# Mutations at a nanobody interface with the Paenibacillus protein DFQ01_103282

The surface covered by this nanobody was made up mostly of loops and strands, with a small contribution from a helix, and offered a mixture of nonpolar side chains, charged groups and exposed backbone. It belonged to the UPF0102 protein DFQ01_103282 from Paenibacillus, of which the sequence used may represent one domain. All structures and outcomes described here were predicted by computation, and no affinity was measured.

Target sequence: MIRPKRSRIETGRLGEEAAAAYLATAGYRILSRNWRCKAGEMDIAAEHNGTLVIVEVRTRTLGSSSAFGMAVESIDARKAYKVRLVAEAYIQSNKLYNMPVRCDAITVTLAQDGTAADITQLQGVF

Starting nanobody sequence: EVQLVESGGGLVQPGGSLRLSCAASGRTSSIYRMGWFRQAPGKGRELVASINLVSGFIYYPDSVEGRFTISRDNAKRMVYLQMNSLRAEDTAVYYCAAAVRISSWESEDYWGQGTQVTVSS

Predicted starting complex, target first:
Amino acid sequence: MIRPKRSRIETGRLGEEAAAAYLATAGYRILSRNWRCKAGEMDIAAEHNGTLVIVEVRTRTLGSSSAFGMAVESIDARKAYKVRLVAEAYIQSNKLYNMPVRCDAITVTLAQDGTAADITQLQGVF
Amino acid sequence: EVQLVESGGGLVQPGGSLRLSCAASGRTSSIYRMGWFRQAPGKGRELVASINLVSGFIYYPDSVEGRFTISRDNAKRMVYLQMNSLRAEDTAVYYCAAAVRISSWESEDYWGQGTQVTVSS
Repeated sequence: MIRPKRSRIETGRLGEEAAAAYLATAGYRILSRNWRCKAGEMDIAAEHNGTLVIVEVRTRTLGSSSAFGMAVESIDARKAYKVRLVAEAYIQSNKLYNMPVRCDAITVTLAQDGTAADITQLQGVF
Repeated sequence: EVQLVESGGGLVQPGGSLRLSCAASGRTSSIYRMGWFRQAPGKGRELVASINLVSGFIYYPDSVEGRFTISRDNAKRMVYLQMNSLRAEDTAVYYCAAAVRISSWESEDYWGQGTQVTVSS
């Protein structure tokens, strides 16, 4: 059987689905997904133990490369700032003024068939 | 540095079982994921089991699902691969791998030297 290569958009959507399911299983309550505002877009907003958690999802496909750990990608200050701007817009729009806020990353590694091979949550990295 | 030492490989008949062990030593507190890869002659290296030590997430490809089980013993810094219902196509060198967190966004991979598993009558 021959499968066509997944697009970057399709890979991203599969990774976001896997991340959302992981968070739900971990006791997070999903509030919003793919929320957009003037400042940008965020992948997942969730609540956990009274904390608003804004999540950026990074997805890769497990390939023939020998890399086992998560991909090393630099996060520049511009990206971190944009994540925080979107988080503030979300708070304002949804009137969540009194919640502590944390901005996390989740890295998802997909197998060739689209199933998750790893999910790693990096808390408070933005 | 992290060092990984595999053991438990050998010769087994089809349908048999083996339990591989991987002992981690050195700077092991930063290990967040461990797993097993295998490489058969003339083939590429493939992941056959992994466990995220932080999230508990476990993965198996279809080729071994239901036959192989990864487990850990945190007190002994050990990871195991129980391999049941072995087939000739499981013949390979099996390698333990560990991913170590260096910083918030960086990890480094460490590999054992490998242990041979041969499934033959």

Residues were numbered sequentially along each chain, without an antibody numbering scheme. Every mutation was made in the binder, and each variant was compared with the working design, the best obtained up to that point.

In the starting model, the binder's framework and all three complementarity-determining regions (CDRs) met the target. Binder R33, for example, packed on target F68 and formed a salt bridge with target D118.

## A99G

The bottom line on A99G was much poorer predicted binding. Binder A99, in CDR3, had packed on target F68, and with glycine in its place no reliable complex emerged. Removing the methyl group probably took support away from the phenylalanine ring, and the flexibility of glycine may also have loosened the loop.

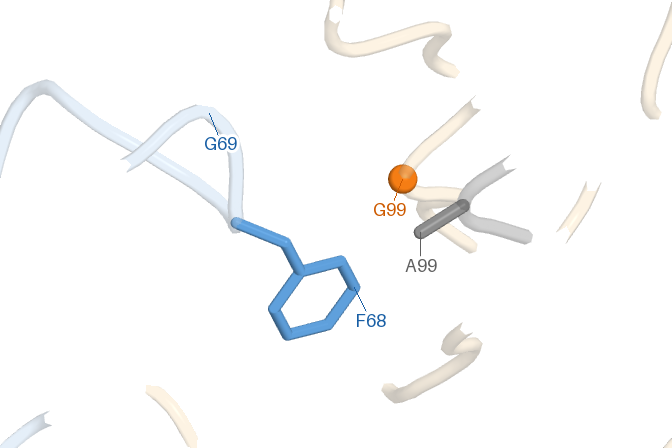
Close-up of A99G near target F68 and G69, with the old side chain in gray, the new one in orange and target residues in blue. Here and below, any dashes link polar atoms that lie close in one sampled model; a bond that most other predictions lack is treated as absent in the text.

## S55L

In the presence of S55L, predicted binding was greatly diminished. The CDR2 serine had rested against Y22, on a target helix, whereas the leucine variant could not be placed with confidence. Although leucine often packs well on aromatic rings, this site may have needed a polar side chain, able to pair with the tyrosine hydroxyl or nearby backbone.

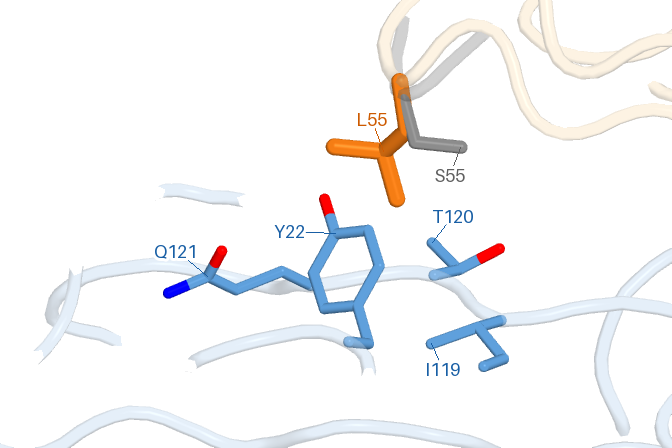
S55L, laid onto the earlier design's pose, with target Y22, I119, T120 and Q121.

## W105Y

Where W105Y was made, the predicted affinity slipped. The CDR3 tryptophan had spread over target I75, A105, L122, V125 and F126, but tyrosine retained only the contact with I75. Its smaller, more polar ring apparently could not cover this hydrophobic patch as fully as the indole had.

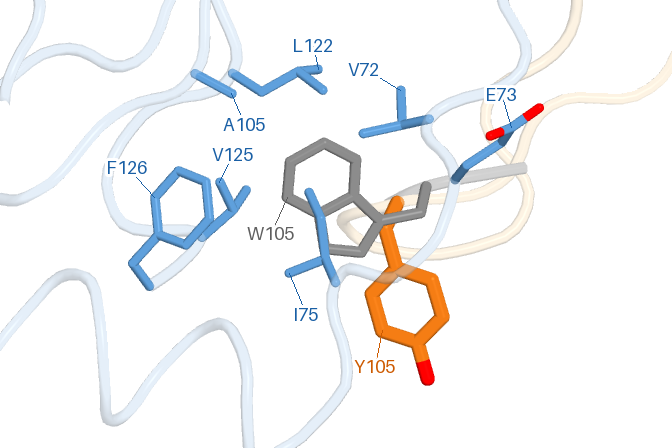
W105Y beside target I75, A105, L122, V125 and F126.

## S50Y

The binder with S50Y was a far weaker predicted hit than the working design. Binder S50, in CDR2, had lain against target F68, and the variant gave no dependable binding mode. Tyrosine could in principle stack on phenylalanine, but the space beside this ring was probably too tight for it.

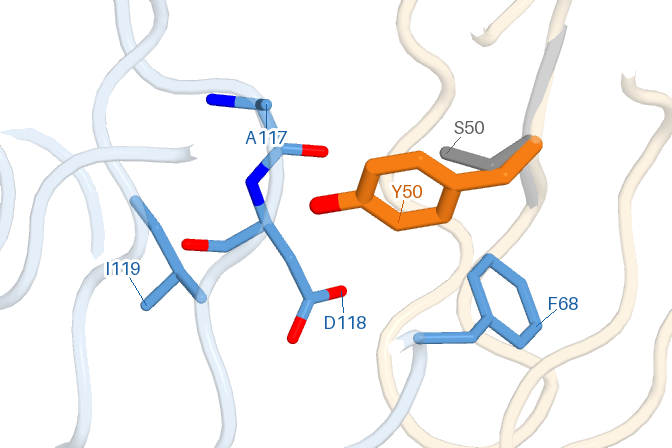
S50Y, superimposed on the earlier design's pose, with target F68, A117, D118 and I119.

## D109L

Versus the working design, D109L was predicted to bind far worse. Binder D109, in CDR3, had packed on target F68 and hydrogen-bonded to the backbone of F68 and G69. With leucine, the arrangement of the complex became uncertain. A carboxylate can accept hydrogen bonds from backbone amides and leucine cannot, so the mutation likely removed an anchor for this target loop.

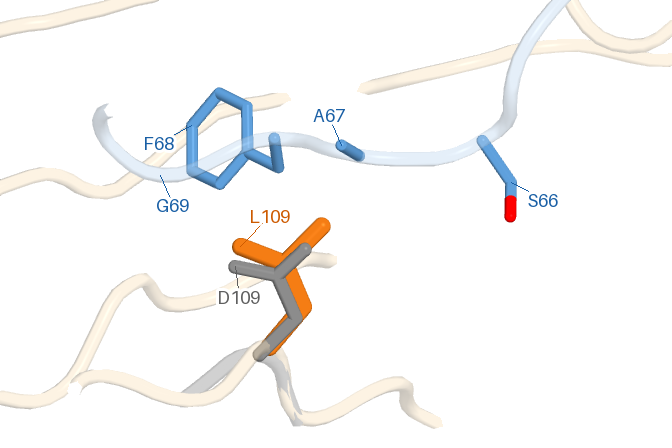
D109L, laid onto the earlier design's pose, next to target residues S66 to G69.

## Y32S

Swapping in Y32S left a much weaker binder in the prediction. The CDR1 tyrosine had packed on target M70 and hydrogen-bonded to its backbone, while the serine variant found no convincing pose. Serine kept a hydroxyl, but presumably held it too far from the target and had no ring to lay against the methionine.

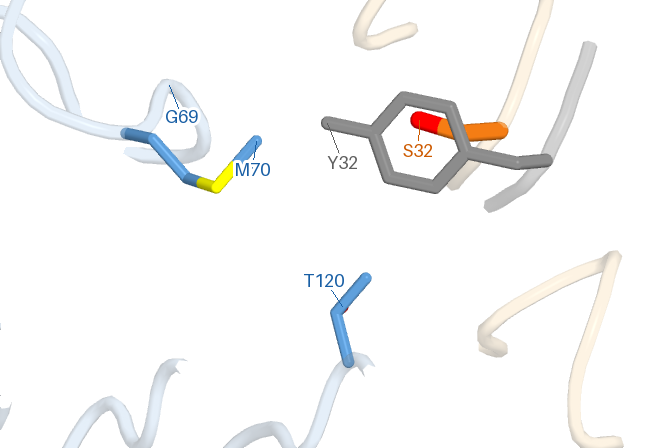
Y32S with target G69, M70 and T120.

## S107V

For S107V, the computed result was improved binding. Binder S107, in CDR3, had packed on target M70 and hydrogen-bonded to its backbone. Valine gave up that bond but packed on both G69 and M70, suggesting that a compact nonpolar surface was worth more here than the hydroxyl. S107V was carried into the working design.

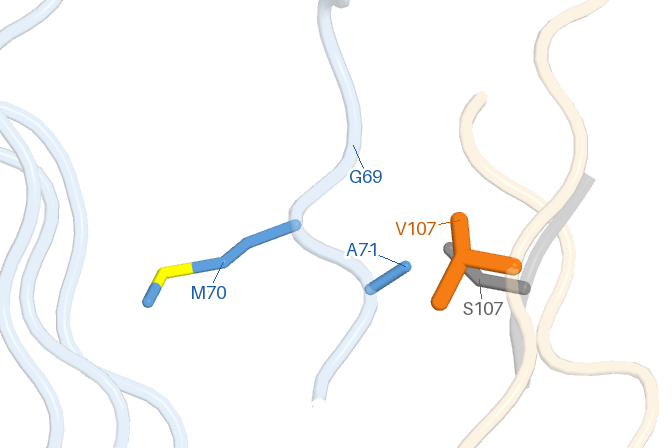
S107V against target G69, M70 and A71.

## S104P

With S104P present, predicted binding was enhanced. The CDR3 serine had only grazed target L122 and V125. Proline packed on V125, and its backbone formed a hydrogen bond with that of target V72. Elsewhere, binder R101 gained a hydrogen bond to the target M70 backbone. The rigid ring may have held CDR3 in a shape that suited these contacts. S104P joined S107V in the working design.

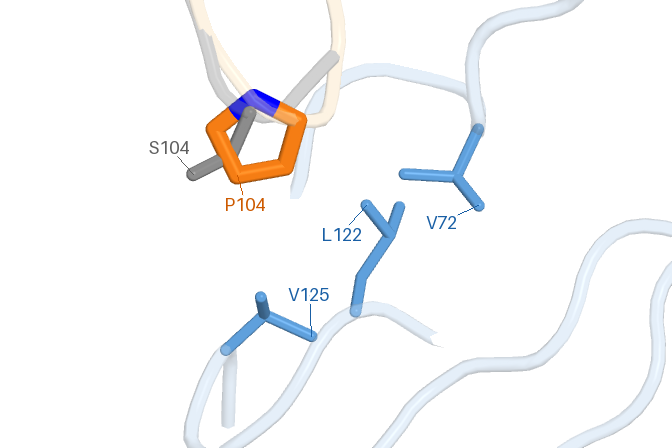
S104P among target V72, L122 and V125.

## Y59R

When Y59R was introduced, the modelled affinity fell steeply. Binder Y59, in CDR2, had packed on target L62, A111 and A117, and no trustworthy complex was obtained with arginine. A flexible, charged side chain was probably a poor substitute for a flat ring on this nonpolar surface, even with target D113 nearby.

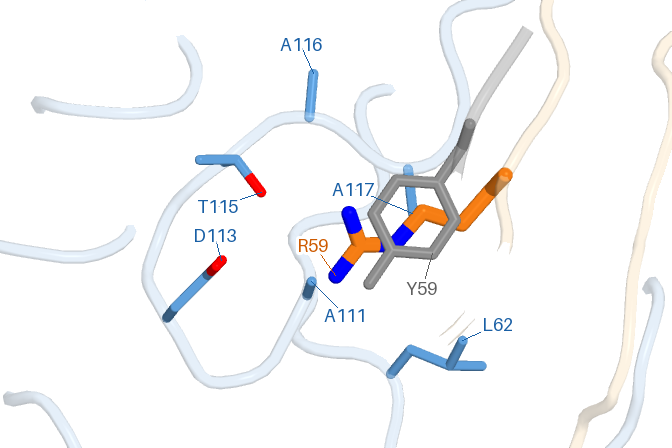
Y59R with target L62, A111, D113 and A117.

## A97N

The A97N variant was predicted to be a much weaker hit than the working design. The CDR3 alanine had packed on target F68, but asparagine made no consistent contact and the binder shifted. Binder Y32 lost its bond to the target M70 backbone, and binder R33 lost its hold on F68. New contacts, including binder F37 on target L62 and binder R101 with target T107, did not compensate. The larger, polar amide likely crowded the site for F68.

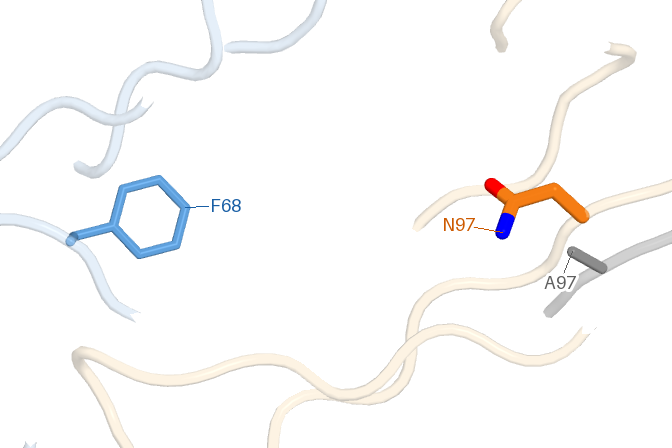
A97N beside target F68.

## Y32A

Compared with the working design, Y32A bound far worse in the prediction. At this stage the CDR1 tyrosine hydrogen-bonded to the target M70 backbone and packed on target T120, neither of which alanine maintained. The losses spread to CDR3, where R101, P104 and V107 gave up contacts with target M70, V72 and G69, respectively. The tyrosine thus seemed to help seat the target loop against CDR3.

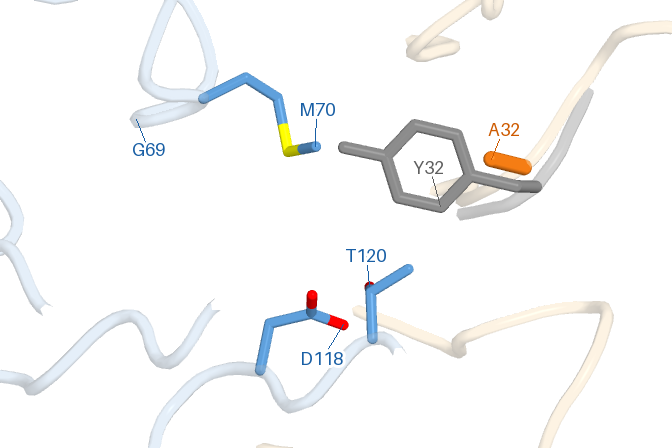
Y32A with target G69, M70, D118 and T120.

## Y32T

Substituting Y32T produced a far weaker predicted binder. The tyrosine's links to target M70 and T120 gave way to an unresolved binding mode. Threonine offered both a hydroxyl and a methyl group but, like serine and alanine, was probably too short to span the gap.

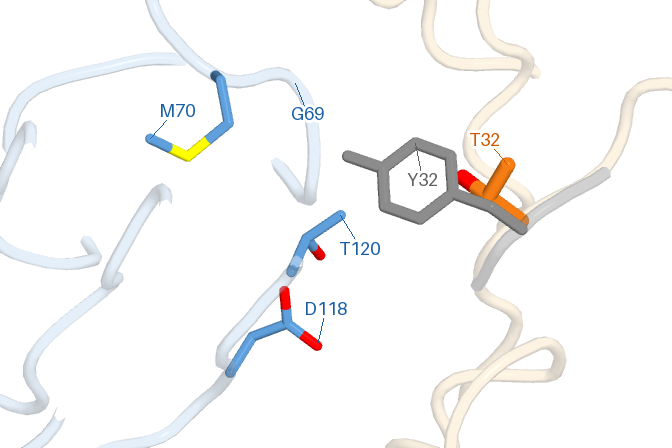
Y32T near target G69, M70, D118 and T120.

## N52R

The computed verdict on N52R was much poorer binding. Binder N52, in CDR2, had hydrogen-bonded to target D118 and T120 and to the backbone of I119. The arginine variant had no well-defined pose. Although arginine might have paired with D118, it was likely too long to reproduce the close fit of a short amide that both donates and accepts hydrogen bonds.

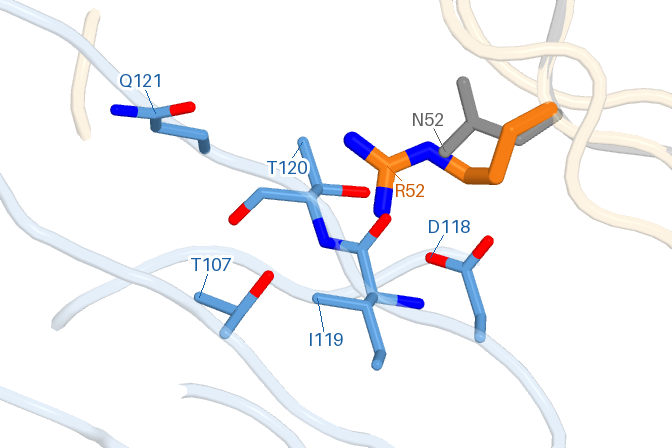
N52R, overlaid on the earlier design's pose, with target T107 and D118 to Q121.

## Y59F

In the presence of Y59F, predicted binding appeared essentially unaffected. Phenylalanine packed on target L62, A111 and A117, just as tyrosine had. Taken with Y59R, this suggested that the ring did the work at this position and that the hydroxyl was dispensable. The working design kept its tyrosine.

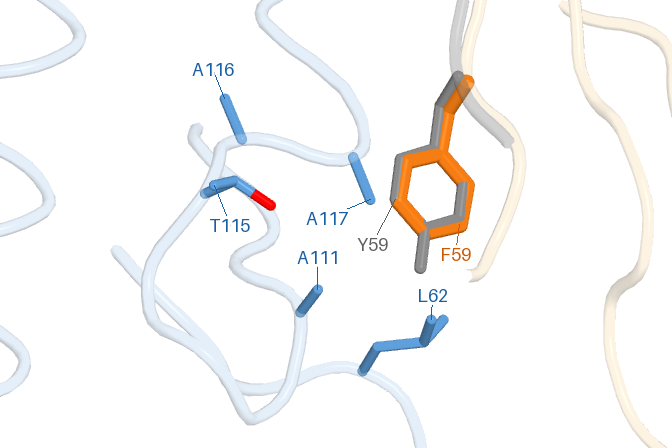
Y59F against target L62, A111 and A117.

## G35D

Where G35D was made, the expected affinity dropped sharply. Binder G35, in CDR1, had only brushed target F68, and aspartate found no lasting partner. The binder moved, so that its Y32 lost contact with target M70 and T120 and its R33 lost the bond to the F68 backbone, while its W105 picked up target E56. Glycine probably mattered for the room it left, which a charged side chain would have intruded upon.

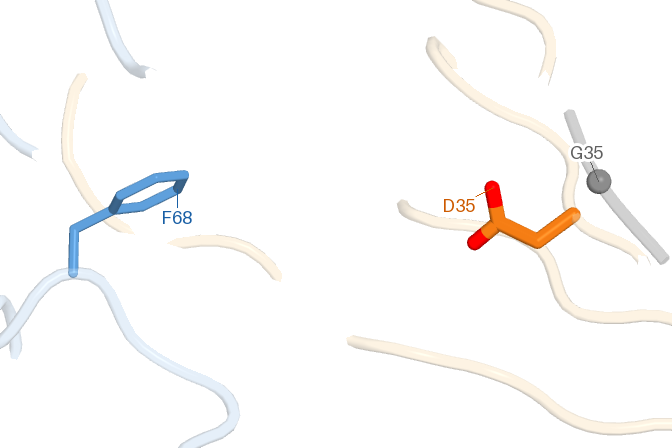
G35D next to target F68.

## Y32R

The binder bearing Y32R was a far weaker hit in the prediction than the working design. Whereas tyrosine had engaged target M70 and T120, arginine yielded no credible complex. Arginine had both length and hydrogen-bond donors, so the results at this position together pointed to a need for a rigid ring with a well-placed polar tip.

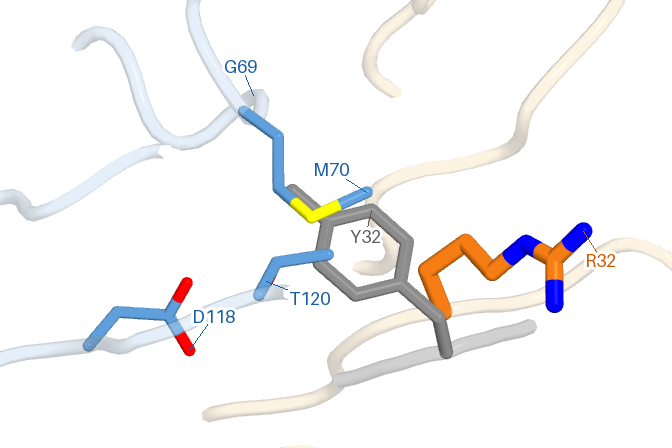
Y32R with target G69, M70, D118 and T120.

## G35W

Relative to the working design, G35W was modelled to bind far worse. Glycine had lain at the edge of target F68, but tryptophan packed on target L62 in a displaced pose. Binder W105 gained contacts with target E56 and R58, while binder Y32 lost its bond to target M70 and binder R33 let go of F68. Since aspartate had also shifted the binder, lack of space was a likelier explanation than charge alone.

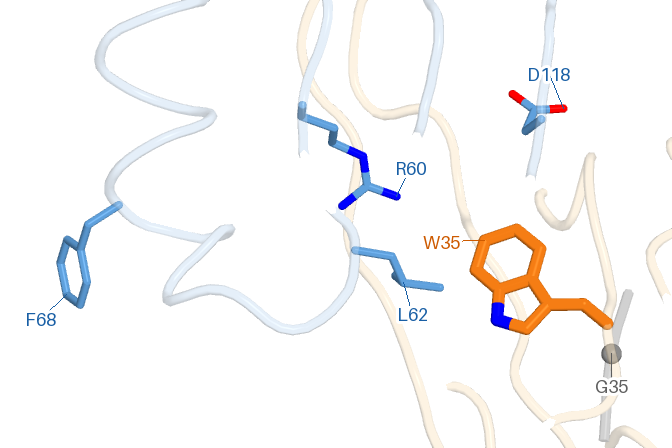
G35W with target R60, L62, F68 and D118.

## S55N

Swapping in S55N gave a stronger predicted binder. Serine had merely packed on target Y22, whereas asparagine hydrogen-bonded to Y22 and to the backbone of target I119. Leucine, of similar size, had been strongly disfavored here, so the gain most plausibly came from the amide's polar groups. S55N was kept in the working design.

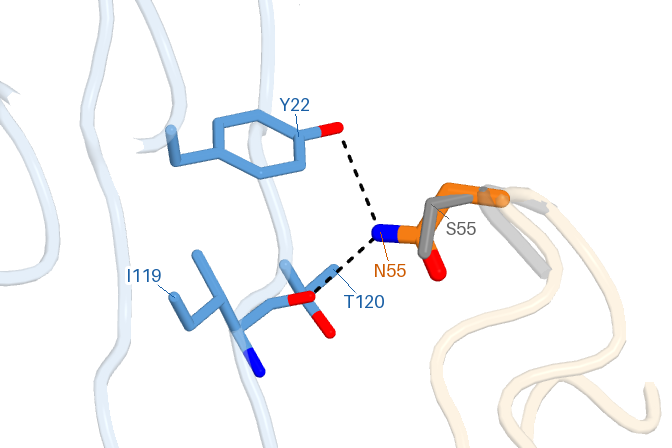
S55N with target Y22, I119 and T120.

## The design with S55N, S104P and S107V

The best design overall carried S55N, S104P and S107V. It was predicted to bind far better than the starting nanobody, and its interface was modelled with confidence.

Final nanobody sequence: EVQLVESGGGLVQPGGSLRLSCAASGRTSSIYRMGWFRQAPGKGRELVASINLVNGFIYYPDSVEGRFTISRDNAKRMVYLQMNSLRAEDTAVYYCAAAVRISPWEVEDYWGQGTQVTVSS

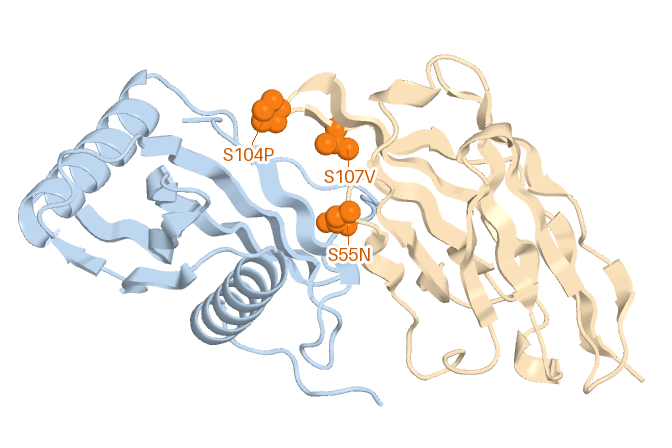
The whole final complex, with the target in pale blue, the binder in pale orange and the side chains that differ from the start as orange spheres.

## What the target favored in a binder

The predictions favored a close fit around target F68. Binder R33, F37 and D109 packed on this residue, while the small G35, S50, A97 and A99 appeared to leave room for it. The adjoining target backbone called for hydrogen-bonding partners, notably aspartate at binder position 109 and tyrosine at 32.

Along the target strand from A117 to T120, the models preferred short amides at binder positions 52 and 55, the latter also reaching target Y22. Binder F57 packed along this stretch, and binder R33 kept its salt bridge with target D118. Position 59 accepted either tyrosine or phenylalanine.

In CDR3, the preferred side chains were largely nonpolar: proline at 104 against target V125, valine at 107 against target G69 to A71, and tryptophan at 105, which in the final model lay on target S74 and I75.

The changes to avoid, according to the predictions, were enlarging binder positions 35, 50 or 97, trimming A99 or W105, replacing the ring at 32, introducing arginine at 52 or 59, and placing leucine at the hydrogen-bonding positions 55 or 109.